# Binder design against a glutaredoxin domain-containing protein

The target is a glutaredoxin domain-containing protein from commelinids.

Target sequence: MARLLSNIVLKSLTGSSCSSTSMPTNKSSGISLQDIVRRDVKENPVFIYMKGLPDAPRCGFSALAVKVMQQYSVPIRARDILGDPKLKESVKAFTNWPTFPQIFIKGEFVGGSDIILSMHQKGELKNLLTDITRDDNQGGA

Starting binder: SRPLREEFGRRFARFLRRRYGDRISDDEVRRLARLFVEIAGDEIDRFAREFFDAFDDDDAAWRD

Predicted starting complex, target first:
Amino acid sequence: MARLLSNIVLKSLTGSSCSSTSMPTNKSSGISLQDIVRRDVKENPVFIYMKGLPDAPRCGFSALAVKVMQQYSVPIRARDILGDPKLKESVKAFTNWPTFPQIFIKGEFVGGSDIILSMHQKGELKNLLTDITRDDNQGGA
Amino acid sequence: SRPLREEFGRRFARFLRRRYGDRISDDEVRRLARLFVEIAGDEIDRFAREFFDAFDDDDAAWRD
């Protein structure tokens, strides 16, 4: 069962909905890393958790993900998960997805590099991104 | 060692077939492998060993 359907199923509701018995709400990491992830993806039209950063990727798949998204002239924000095992585990728990990069578009987890490459090839990524305006926050950082 | 692009295309194609089985057509595999090479470009050369490890070794591909 490795299809675009499995991508769609992972894209919503998987992260936060399956643990109704757990109410600990992640206090083990100080401020909630899940809250940080929620804010990252909600406030940024494209957000990528990756190895390295867009200007200096540290993994070929992370580099590929950045290059695919750069075809669309949309603002890209990212966090480097190398050297941050708490963030890495929190993102994996949020998406229930074991690998990086992890790409979010309009607040929804879309998949990794192979998934967005497929969406790019099929024109689906263009359609998803067509209403995103360029972020003018200037800092980049 | 430099233009490893066809080899990477073949290995990425094999990776896609292993990951998706019969849910991905031969034509889609070929197109994605070509796109991989075209979009990644110089990153293939830069990350050659890491890509080889990920594609050759079932344990390495997509297993972080």

All structures and binding outcomes here are computed predictions, not measurements.

## Trial 1

Would p.Arg19Met + p.Glu28Arg + p.Ala54Ser + p.Glu50Asp be preferred over the starting baseline?

Result: No, the baseline is predicted to bind far better. The variant has no reliable pose. Binder Arg19 and Glu28 form salt bridges with target Asp114 and Lys122, which neither replacement can reproduce. Position 54 gains a hydroxyl beside target Phe61, and the peripheral acid at 50 shortens. No single change can be blamed.

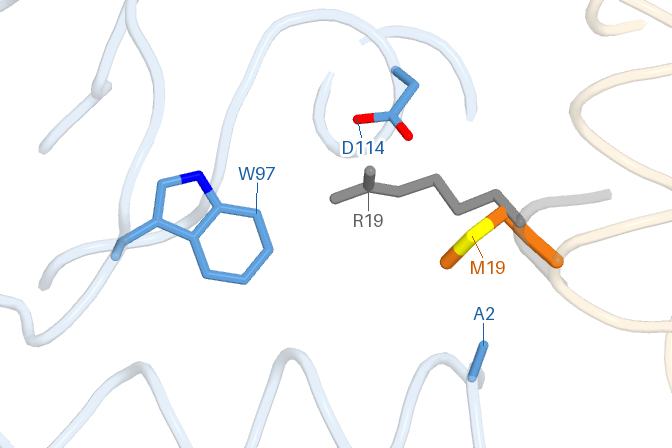
Position 19 with p.Arg19Met overlaid on the baseline pose near target Trp97 and Asp114 (old side chain gray, new orange, target residues blue). Throughout, dashed lines are the polar contacts of just the one model drawn; the text follows the consensus of the predictions, so the two can differ.

## Trial 2

Does p.Arg19Trp + p.Ala40Glu improve predicted binding, or is it a liability?

Result: It is a large predicted liability. No credible complex emerges. Tryptophan cannot supply the charge that pairs with target Asp114, and glutamate adds bulk and charge where binder Ala40 only grazes target Leu64 and Lys67. Either could contribute.

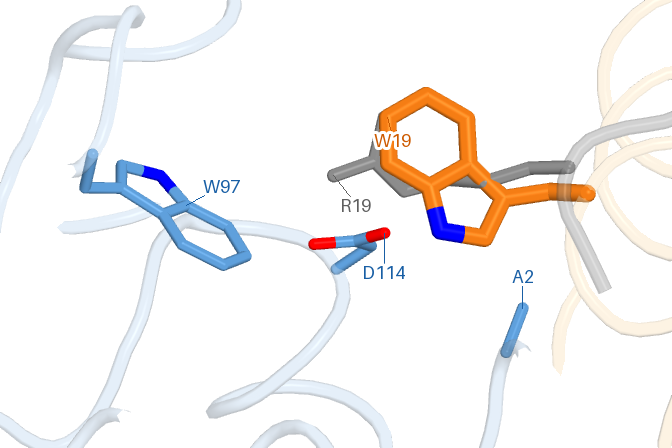
The p.Arg19Trp change overlaid on the baseline pose, with target Trp97 and Asp114.

## Trial 3

Suppose p.Glu28Gln + p.Glu43Met + p.Asp64Glu is introduced. What happens to binding?

Result: Predicted binding decreases. Binder Gln28 loses the salt bridge to target Lys122, and Glu64 trades the one to target Lys51 for a backbone hydrogen bond with Lys88. Binder Met43 preserves packing on target Ala63 and Lys67, while Trp62 leaves target Asp114. The lost charge pairs plausibly explain the decline.

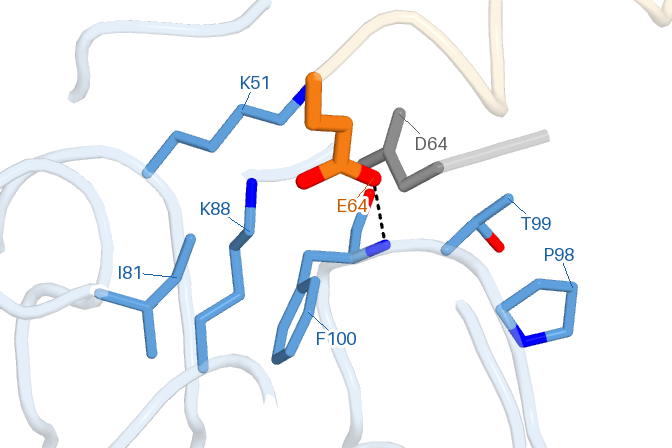
The p.Asp64Glu change near target Lys51 and Lys88, with the old binder overlaid on the new pose.

## Trial 4

What would you expect from p.Leu32His + p.Ile39Tyr?

Result: Expect much weaker binding. The model cannot place this variant confidently. In the baseline's second helix, Leu32 rests on target Leu117, Ser118 and Gln121, and Ile39 on target Lys67 and Val68. Rings bearing polar groups may fit these spots less well than branched hydrocarbon chains.

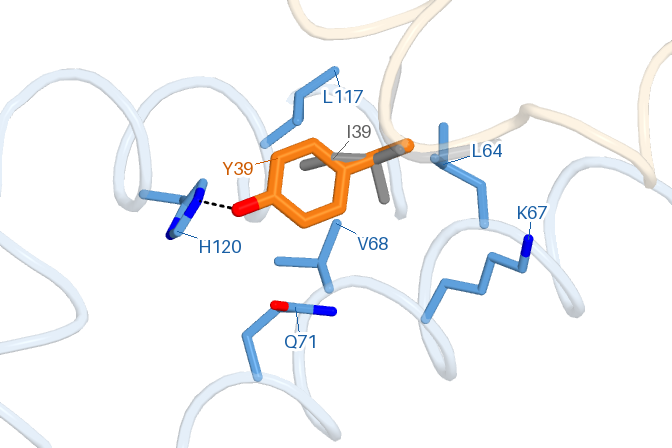
The p.Ile39Tyr change with target Leu64, Lys67 and Val68.

## Trial 5

Would p.Leu35Ile + p.Phe47Ile engage the target better than the baseline?

Result: No, predicted binding is far worse. No dependable pose remains. Binder Leu35 lies against target Leu117 and Gln121, and the loop residue Phe47 covers target Arg58, Cys59, Gly60 and Ala63. Both replacements stay hydrophobic, suggesting that shape matters at one or both sites.

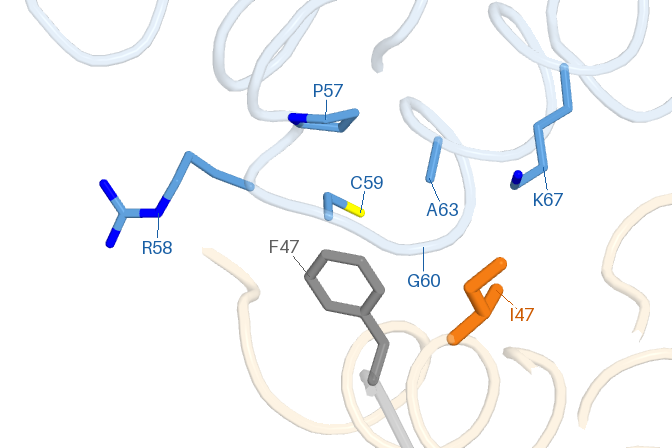
The p.Phe47Ile change with target Arg58, Cys59, Gly60 and Ala63.

## Trial 6

Is p.Arg19Leu + p.Tyr20Val + p.Leu32Trp an improvement or a liability?

Result: It is a severe predicted liability. The docking becomes uncertain. Leucine and valine cannot make the salt bridge and hydrogen bond that binder Arg19 and Tyr20 offer target Asp114. Tryptophan may also crowd the space beside target Leu117.

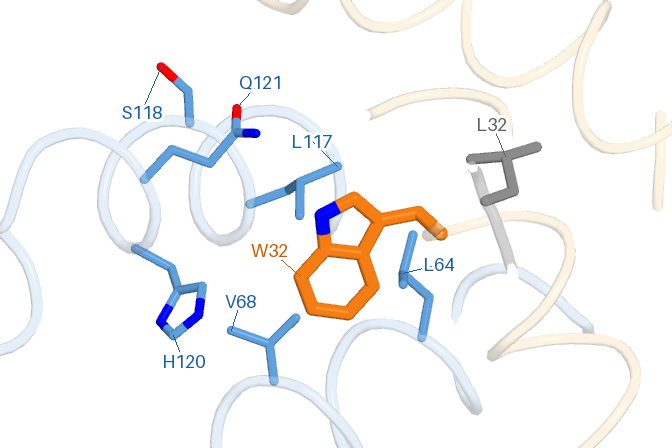
The p.Leu32Trp change with target Leu117, Ser118 and Gln121.

## Trial 7

What happens to binding when p.Asp57Glu + p.Asp58His is introduced?

Result: Predicted binding increases, and this becomes the baseline. Neither aspartate in the binder's fourth helix holds a steady contact. The longer Glu57 reaches target Lys51 for a salt bridge, while His58 packs against target Phe61 and Thr99 and hydrogen-bonds to the Phe100 backbone.

Elsewhere, binder Phe12 and Phe15 gain target Phe61, and Phe15 also meets Asp114. Binder Arg31 loosens from target Gln121, and Phe47 from target Arg58 and Cys59. Bringing two idle positions into the interface probably outweighs these losses.

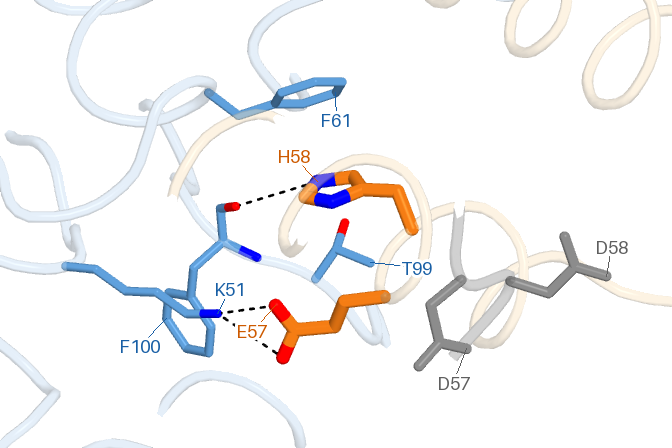
The p.Asp57Glu + p.Asp58His changes with target Lys51, Phe61, Thr99 and Phe100, the old binder overlaid on the new pose.

## Trial 8

What should you expect if p.Glu28Lys + p.Leu32Val + p.Glu57Met is applied?

Result: Expect far weaker binding. No convincing pose is found. Methionine forfeits the new salt bridge to target Lys51, and valine may be too short to reach target Leu117. Binder Glu28 now only brushes the target, so the effect of lysine there is unclear.

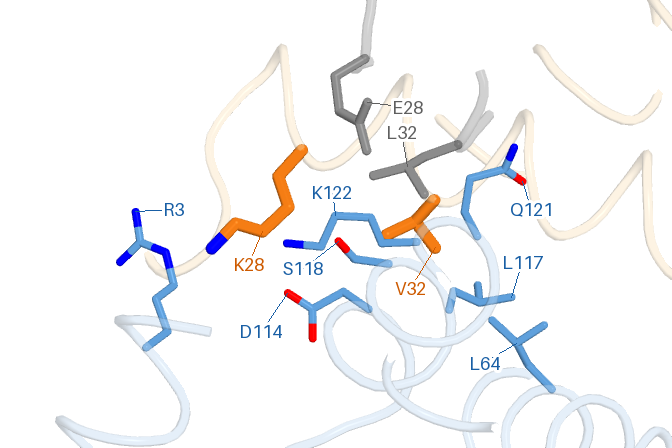
The p.Glu28Lys + p.Leu32Val changes with target Leu117, Ser118, Gln121 and Lys122.

## Trial 9

Would p.Tyr20His + p.Ile39Pro be preferred over the baseline?

Result: No, the baseline is strongly favored in the prediction. The variant's placement is unresolved. Binder Tyr20 packs on target Ile8 and hydrogen-bonds to Asp114, which a shorter histidine may miss. Proline could distort the second helix where Ile39 meets target Leu64, Lys67 and Val68.

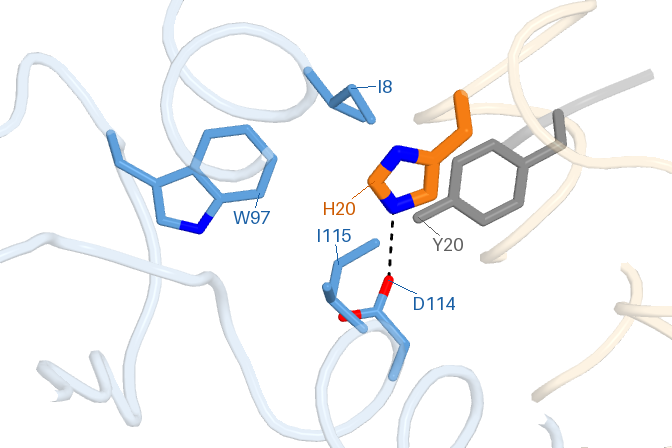
The p.Tyr20His change with target Ile8 and Asp114.

## Trial 10

Does p.Phe12Tyr + p.Glu28Arg + p.Arg31Glu + p.Glu50Met help or hinder binding?

Result: It improves predicted binding, and all four changes carry forward. Binder Arg28 hydrogen-bonds to target Ser118 and Gln121, which Glu28 does not, and lies against Lys122 despite their like charges. Binder Glu31 and Met50 turn glancing contacts into packing, the former on target Gln121 and the latter on Arg58 and Cys59.

Binder Tyr12 keeps target Phe61 and Leu117 but loses Asp114, as does Phe15, and binder Ala61 eases off target Pro98. Arg28 also appears in trial 1, so its value may depend on context, perhaps including the neighboring charge reversal at 31.

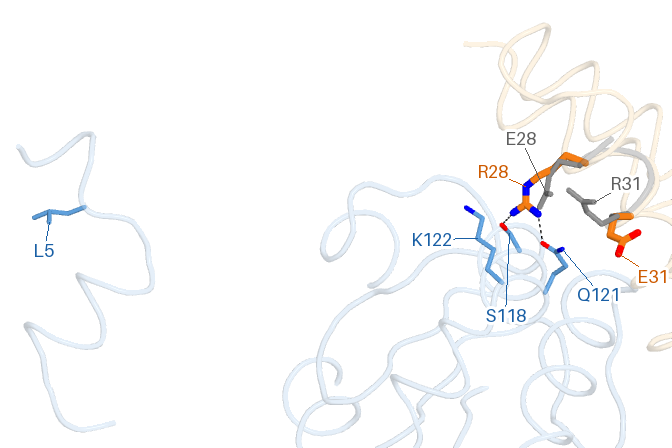
The p.Glu28Arg + p.Arg31Glu changes with target Ser118, Gln121 and Lys122.

## Trial 11

Suppose p.Leu16Val + p.Ala61Val is introduced. How does binding respond?

Result: Predicted binding falls sharply. The complex has no trustworthy pose. Binder Leu16 only skims target Asp114, and Ala61 skims target Pro98 and Thr99, so contacts explain little. Valine's poor helix propensity may unsettle the binder itself.

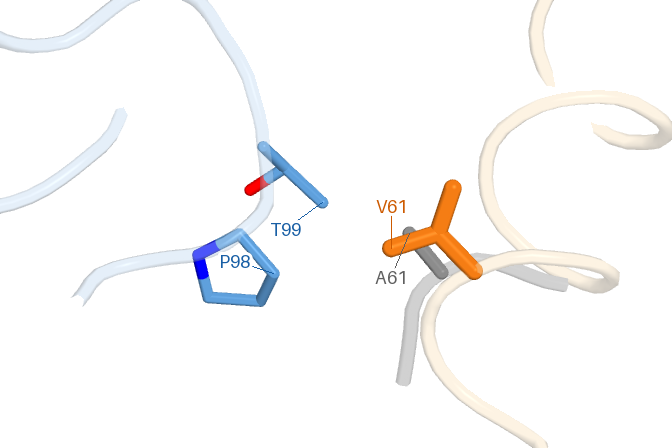
The p.Ala61Val change with target Pro98 and Thr99.

## Trial 12

What would you expect from p.Tyr12Phe + p.Glu31His + p.Ala40Met + p.Glu43Phe?

Result: Expect weaker binding. Yet contacts grow: binder Phe12 adds target Leu64, His31 adds a hydrogen bond to target Gln121, Met40 covers target Ala63, Leu64 and Lys67, and Phe15 regains target Asp114. Binder Phe43 packs on target Pro57, Ala63 and Lys67 but sacrifices the salt bridge Glu43 now makes with Lys67, and Ile39 loses target Val68. The extra packing apparently does not compensate.

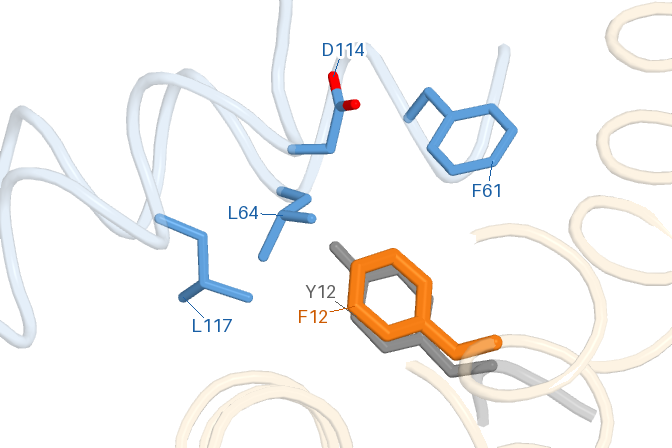
The p.Tyr12Phe change with target Phe61, Leu64 and Leu117.

## Trial 13

Would p.Phe15Val + p.Ala54Glu + p.Trp62Ile outperform the baseline?

Result: No, it is predicted to bind far worse. Binder Trp62 spans target Trp97, Pro98 and Thr99, whereas Ile62 finds no stable partner. Binder Val15 still touches target Phe61, but Glu54 loses alanine's packing on that ring, probably a poor neighbor for a charge.

The pose shifts, bringing binder Arg19 onto target Phe61 and Thr99, and Phe47 onto target Ala63. Binder Tyr12, Arg28 and Ile39 lose target Leu117, Lys122 and Val68, respectively.

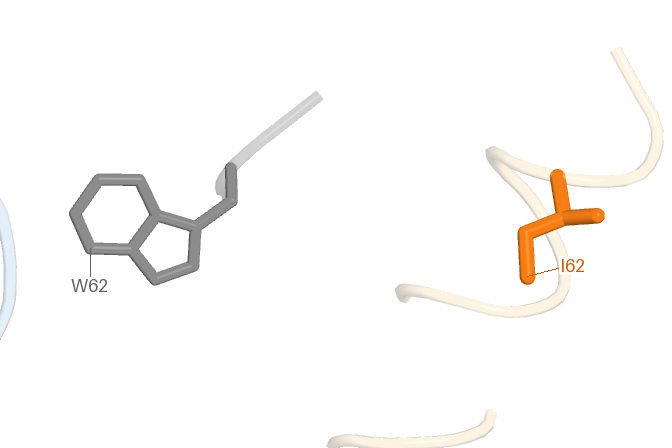
The p.Trp62Ile change, with the old binder overlaid on the new pose and no target residue close enough to draw.

## Trial 14

Does p.Tyr12Leu + p.Leu32Phe benefit binding, or is it a liability?

Result: It is a major predicted liability. No pose is well supported. Position 12 gives up its aromatic ring against target Phe61 and Leu117, while position 32 acquires one beside target Leu117 and Ser118. Ring and branched chain may not be interchangeable here.

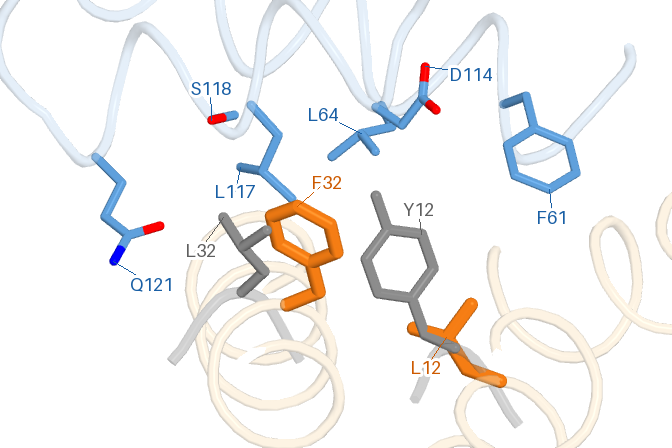
The p.Tyr12Leu + p.Leu32Phe changes with target Phe61, Leu117 and Ser118.

## Trial 15

What happens to binding with p.Arg19Lys + p.Arg28Ala + p.Leu32Glu + p.Ile39Ala?

Result: Predicted binding drops steeply. The model settles on no clear arrangement. Lysine keeps the charge facing target Asp114, but Ala28 cannot reproduce the hydrogen bonds to target Ser118 and Gln121. Binder Glu32 brings charge toward target Leu117, and Ala39 removes bulk beside target Lys67 and Val68. These combined losses could mask a tolerable lysine.

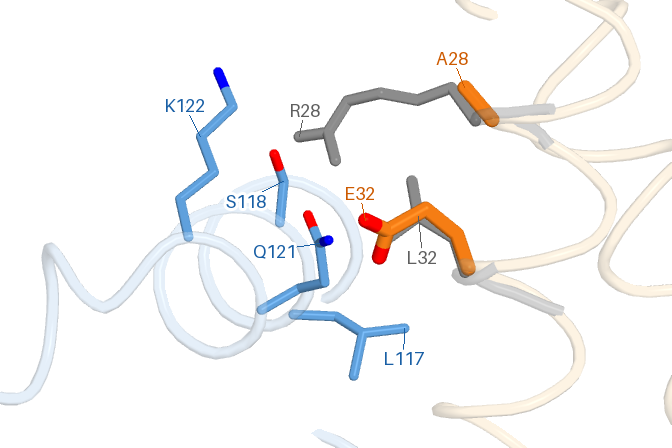
The p.Arg28Ala + p.Leu32Glu changes overlaid on the baseline pose, with target Leu117, Ser118, Gln121 and Lys122.

## Trial 16

What should you expect if p.Asp22Arg + p.Ala48Pro + p.Phe55Ile is applied?

Result: Expect much stronger binding. This becomes the baseline. Binder positions 22 and 48 have no lasting target contact before or after, and Ile55 packs on target Phe61 as Phe55 does. The unchanged binder Phe36 gains target Phe61 and Leu117. Contacts only partly explain so large a gain; the smaller isoleucine may allow closer seating, or proline may stabilize the start of the fourth helix.

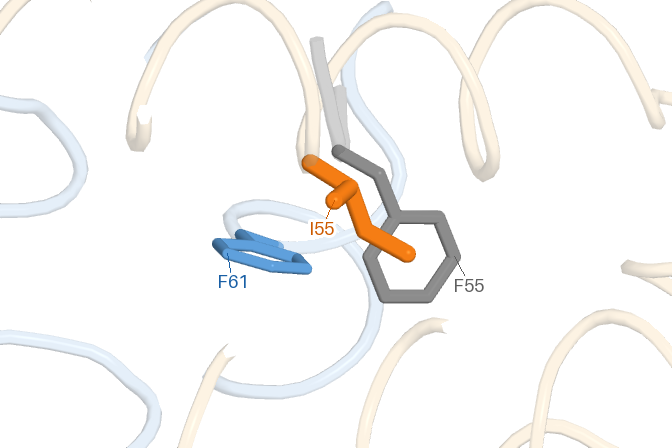
The p.Phe55Ile change with target Phe61.

## What the predictions favor

The best design combines the changes from trials 7, 10 and 16. It is predicted to bind far better than the start, with a confidently modeled interface.

Final binder: SRPLREEFGRRYARFLRRRYGRRISDDRVRELARLFVEIAGDEIDRFPRMFFDAIDEHDAAWRD

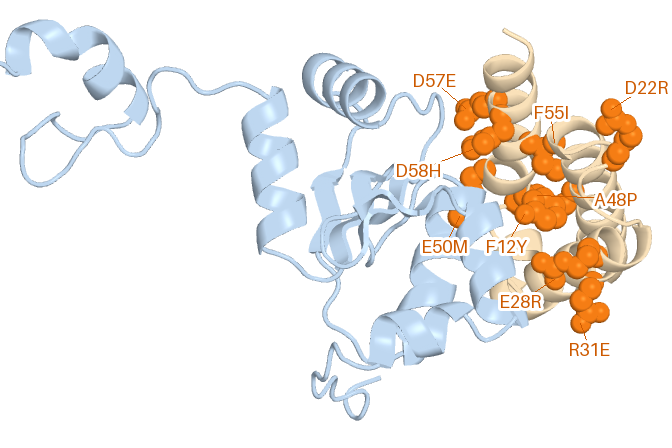
The final complex, with the target pale blue, the binder pale orange and side chains that differ from the start as orange spheres.

The predictions favor enclosing target Phe61 with binder rings (Tyr12, Phe15, Phe36, His58) and smaller nonpolar side chains (Ala54, Ile55). Binder Leu32, Leu35, Phe36 and Ile39 cover the helical surface around target Leu64, Val68 and Leu117. Binder Met50 lies along target Arg58 to Gly60, Phe51 rests on Gly60, and the broad Trp62 ring covers target Trp97 to Thr99.

Around this packing, they favor polar groups with enough reach: binder Glu57 and Glu43 for target Lys51 and Lys67, Tyr20 for target Asp114, His58 for the target Phe100 backbone, and Arg28 for target Ser118 and Gln121.

Changes always come in groups, so individual preferences remain inferences. Every variant replacing binder Arg19, Tyr20, Leu32 or Ile39 fares far worse, although Arg19's salt bridge is not among the final contacts. The predictions argue against reshaping the second helix's hydrophobic face, placing an acid against target Phe61, shrinking binder Trp62, or trading salt bridges for hydrophobic bulk.